# Mutating a minibinder against a YwbE family protein

Target, a YwbE family protein: MNGQNRKDIYPGLEVGIILKKDQRTGKLTYGIVKDILTSSPFHSRGIKVRLEDGQVGRVAEISWLDT

Starting minibinder, 79 residues: SEEIRRLIHQLSDDDLKEMEALIYAFVRELMRQGKLPSDTFAAKKRFFRENPDELAKVRALRAEYVRRKVAELRAAANQ

Predicted complex (target, then binder):
């Protein structure tokens, strides 16, 4: 499931994000959502979040439950 | 599925954290059984893709939690 819809993302969710430095490769960094930084309900490049470890990026992969 | 994802929006952040803890407890049990080698995202994604019966069980766990919590919210709203 992609990370384009804010409604699918909440604090405590495990996600894969793309860090700014990884935009060319699309490499995913995994972690737990702490803050949702995109206020709009939709973003074509993915909802921006801050992880519990402080890393920031756009959600590209949500939940292994909803493959 | 889509119904459960829609109902999740009605839950508080605390309820969602509790839900995720229950799902993680299921994952930890798979690790204790030797079925899942690690709790990394990639390992879980691969395992549940390859083991649809286990995926169905954890999806049912989530669905049961969500439906129960929504029912509790509705009961509280009627007081």

The site consists largely of loops and strands. Binder helices 1 and 2 meet target Y10 and P11, while helices 2 to 4 surround target W64 and L65. Basic binder side chains form salt bridges with target E14, E61 and D66.

All structures and binding effects here are computed, not measured. Each mutant is built on, and compared with, the best design so far, called the working design. Residues belong to the binder unless marked "target".

## 1. L55V

What does L55V do in helix 4?

Result: Computed binding is about unchanged, and the mutation is not kept. The shorter valine still touches target L65. R59 and R62 lose their hold on that residue, but new contacts from K45 and F48 may compensate.

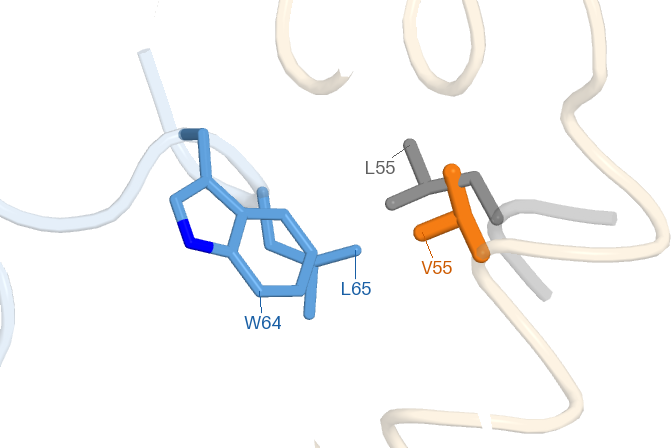
L55V beside target W64 and L65, with the old side chain gray, the new one orange and target residues blue. The close-ups each come from a single predicted structure, whose polar contacts are dashed; the description keeps to bonds found in a majority of the models.

## 2. E20D and F41I

How do E20D in helix 2 and F41I in helix 3 fare?

Result: The calculation strongly disfavors them. Aspartate loses glutamate's hydrogen bond to target Y10. Phenylalanine spans target E14, Y30, E61, S63 and W64, whereas isoleucine reaches only target E14 and Y30. Either loss could be responsible.

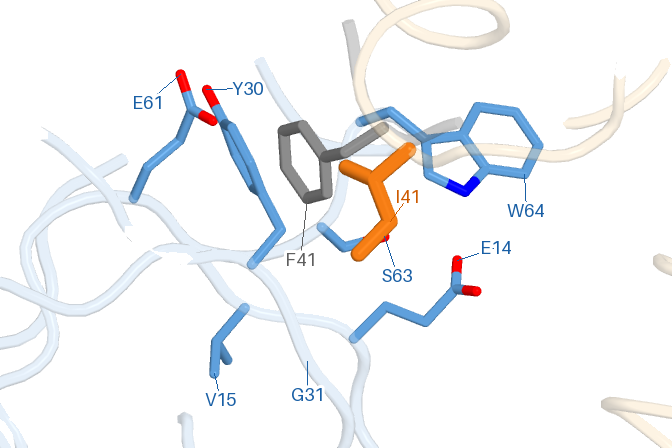
F41I with target E14, Y30, E61 and W64.

## 3. K44Y

What follows when K44Y puts a ring in helix 3?

Result: Computed binding falls sharply. Tyrosine still lies against target W64 but cannot replace the salt bridge to target E14. New hydrogen bonds from Y24 to both residues bring no rescue, suggesting that the positive charge matters.

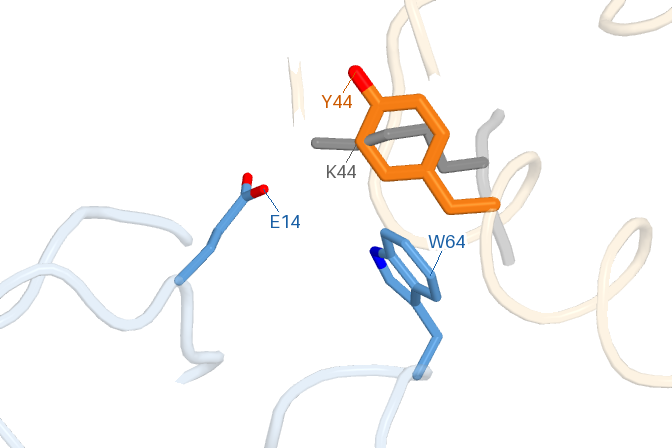
K44Y with target E14 and W64.

## 4. R5I and A43S

What comes of R5I in helix 1 with A43S in helix 3?

Result: The pair is predicted to stabilize the complex and enters the working design. Position 5 gives up its salt bridge to target D66, and position 43 makes no lasting contact before or after. Elsewhere, S1 hydrogen-bonds to target D66, K17 pairs with target E52, L16 shifts to target P11, and E20 leaves target Y10. This rearrangement may explain the gain, but neither mutation can be credited alone.

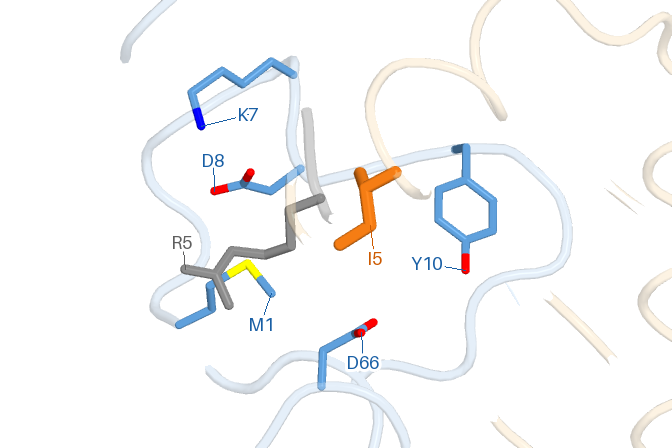
R5I with target M1, K7, D8 and D66.

## 5. V27L and R62L

How does the site respond to V27L in helix 2 and R62L in helix 4?

Result: Binding is much less likely, by the model. Position 27 keeps touching target W64. Leucine at 62, however, loses arginine's hydrogen bond to target Y10, packing against target L65 and salt bridge with target D66, making it the likelier cause.

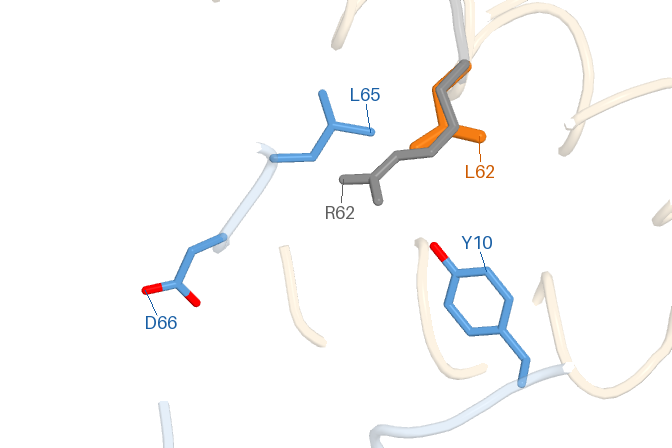
R62L with target Y10, L65 and D66.

## 6. S1N and E20I

Does S1N at the N-terminus, with E20I, alter binding?

Result: The pair is predicted to be neutral and is not kept. Asparagine preserves the hydrogen bond to target D66. Isoleucine removes a negative charge near target E52 and rests on target G12, but loss of the K17 salt bridge may offset this.

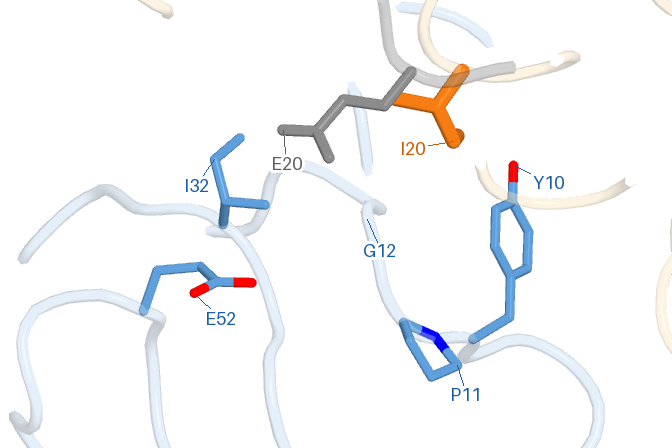
E20I with target G12 and E52.

## 7. I8V and R59F

What happens with I8V in helix 1 and R59F in helix 4?

Result: They are predicted to destabilize the complex greatly. The smaller valine only grazes target Y10. Phenylalanine still meets target L65, but its ring cannot donate arginine's hydrogen bond to that residue's backbone. Both changes may contribute.

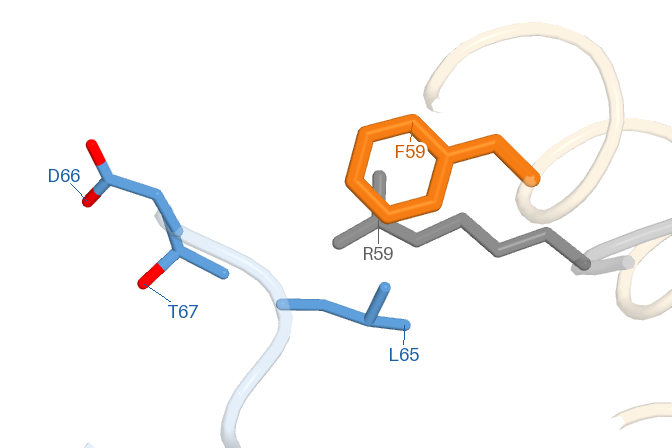
R59F with target L65, D66 and T67.

## 8. F41E and F48V

What if F41E and F48V replace two rings in helix 3?

Result: The mutant is heavily disfavored by the calculation. Both rings previously touched target W64, and the model cannot place the new binder reliably. Lost aromatic surface and an added acid near target E14 and E61 are plausible causes.

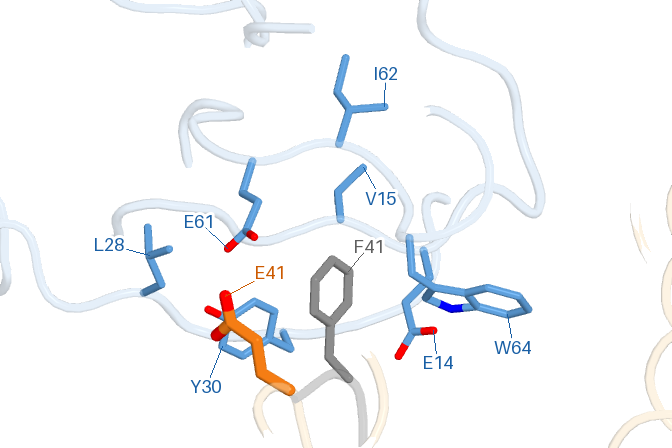
F41E laid onto the earlier design's pose, with target E14, Y30, E61 and W64.

## 9. E20L and V58A

How does E20L combine with V58A in helix 4?

Result: Computed binding holds roughly level, so the working design stays. Leucine, like isoleucine earlier, settles against target G12 while the K17 salt bridge disappears. Alanine touches target W64 instead of target L65, perhaps an even exchange.

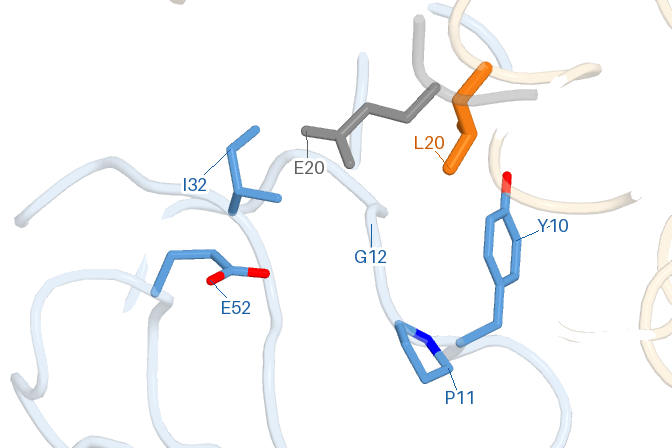
E20L with target G12 and E52.

## 10. Y24S and R32A

What is the effect of trimming helix 2 side chains with Y24S and R32A?

Result: Computed binding goes up, and both mutations are carried forward. Neither position holds a steady target contact, before or after. H9 gains packing against target Y10, while S1 and R59 lose contacts. These shifts do not clearly explain the gain.

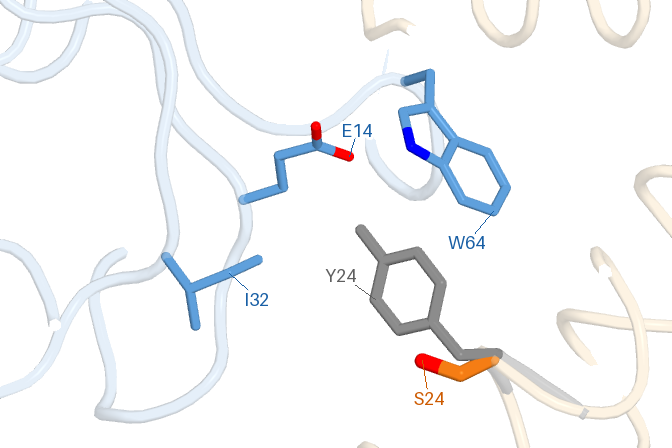
Y24S with target E14, I32 and W64.

## 11. F41R and R62A

How does the design respond to F41R with R62A?

Result: The pair is predicted to be highly deleterious. It removes the broadly packed ring at 41 and the arginine linking target Y10, L65 and D66. Either could matter, but the new binding geometry is too uncertain to interpret.

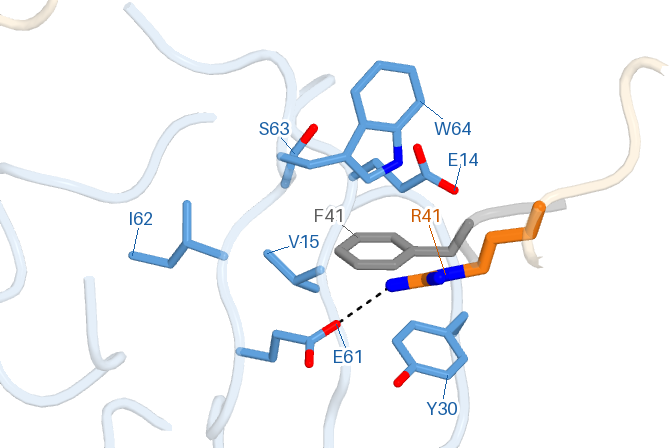
F41R with target E14, Y30, E61 and W64.

## 12. R62F

What does R62F do alone?

Result: Computed binding drops steeply. The ring contacts target Y10 and L65 but forms neither the hydrogen bond to target Y10 nor the salt bridge to target D66. Packing alone appears insufficient here.

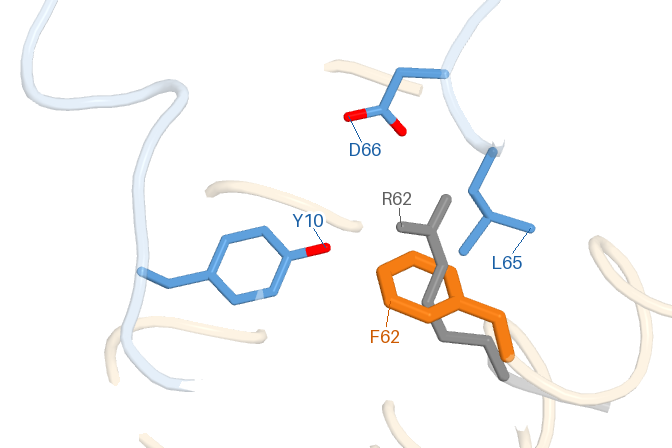
R62F with target Y10, L65 and D66.

## 13. L16M and E20Q

How do the conservative helix 2 mutations L16M and E20Q fare?

Result: The calculation disfavors them. Methionine keeps the contact with target P11, and glutamine meets target G12. The K17 salt bridge is lost, but neutral mutants lose it too, so the cause is unclear.

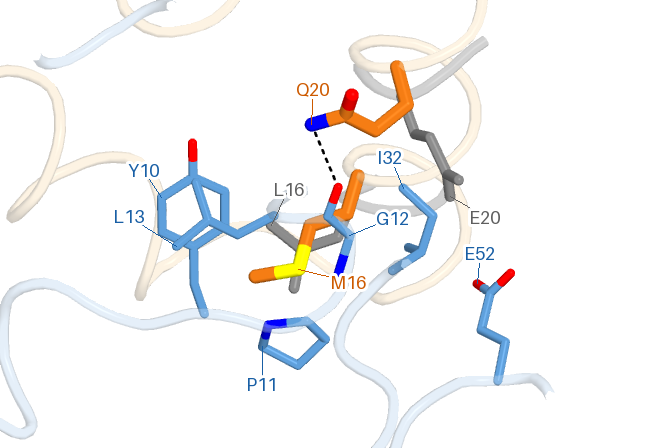
E20Q and L16M with target P11, G12 and E52.

## 14. E20D and K45L

What happens when E20D accompanies K45L in helix 3?

Result: This mutant is far less likely to bind, by the model. Leucine trades the salt bridge with target E61 for packing against target W64 and T67. Aspartate touches target G12, and K17 parts from target E52. Lost charge pairing may be costly, although E20D could also contribute.

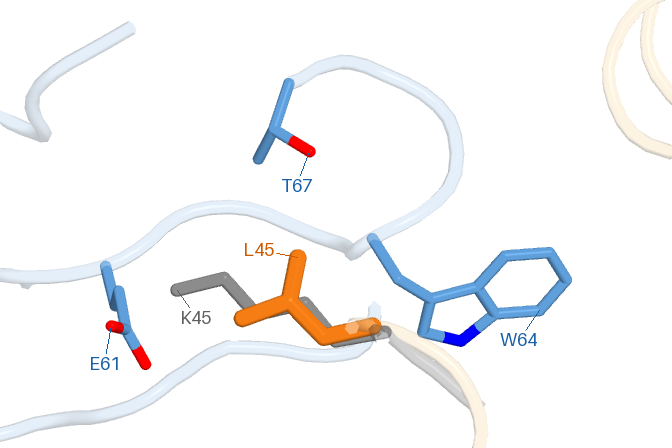
K45L with target E61, W64 and T67.

## 15. V58L

What does a longer side chain, V58L, do in helix 4?

Result: It is predicted to be beneficial and joins the working design. Valine touches only target L65, whereas leucine also reaches target W64, probably filling the space beside them better. I23 shifts from target W64 to target L65, and V27 loses its contact.

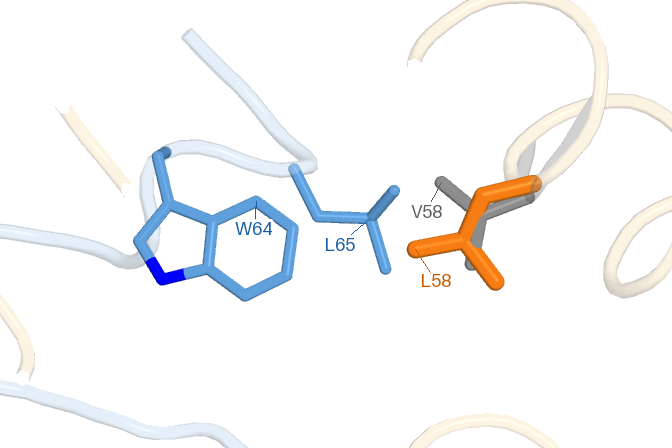
V58L with target W64 and L65.

## 16. F41M and K44I

How does helix 3 take the aliphatic replacements F41M and K44I?

Result: The model predicts a greatly destabilized complex. No reliable binding arrangement emerges. Flexible methionine may be a poor substitute for a flat ring, and isoleucine has no charge to pair with target E14.

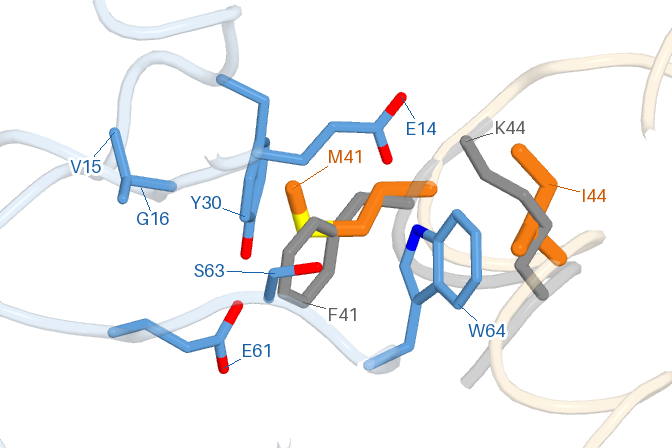
F41M and K44I with target E14, Y30, E61 and W64.

## 17. I8L and E20R

What follows from I8L plus the charge reversal E20R?

Result: Computed binding goes down markedly. Leucine still touches target Y10. Arginine lies against target G12 and I32 and pairs with target E52 in place of K17, while I23 leaves target L65. The salt bridge is thus only exchanged, and the contacts do not explain so large a drop.

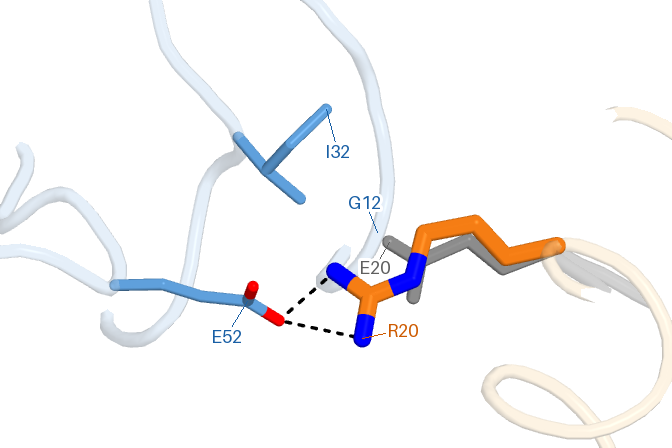
E20R with target G12, I32 and E52.

## What this target wants

The best design carries R5I, Y24S, R32A, A43S and V58L. Its interface is confidently modelled, and its predicted binding is far better than the starting design's.

Final sequence: SEEIIRLIHQLSDDDLKEMEALISAFVRELMAQGKLPSDTFASKKRFFRENPDELAKLRALRAEYVRRKVAELRAAANQ

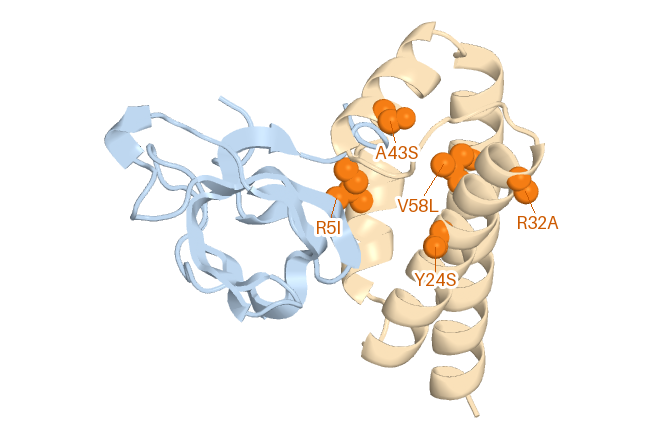
The final complex, target pale blue and binder pale orange, with side chains that differ from the start as orange spheres.

The predictions favor hydrophobic cover for target W64 and L65, with leucine preferred over valine at 58. They also favor positive partners for the target's acids: K44 for target E14, and R62 for target D66, with its hydrogen bond to target Y10. Single mutations support each of these choices.

Paired mutations suggest, less firmly, keeping the aromatic F41 and F48, I8 against target Y10, K45 for target E61, and R59 for the backbone of target L65. Position 55 tolerates valine, and position 20 tolerates isoleucine or leucine, while mutants carrying D20, Q20 or R20 are disfavored. Above all, the predictions argue against replacing the ring at 41 or trading the polar bonds of helices 3 and 4 for packing alone.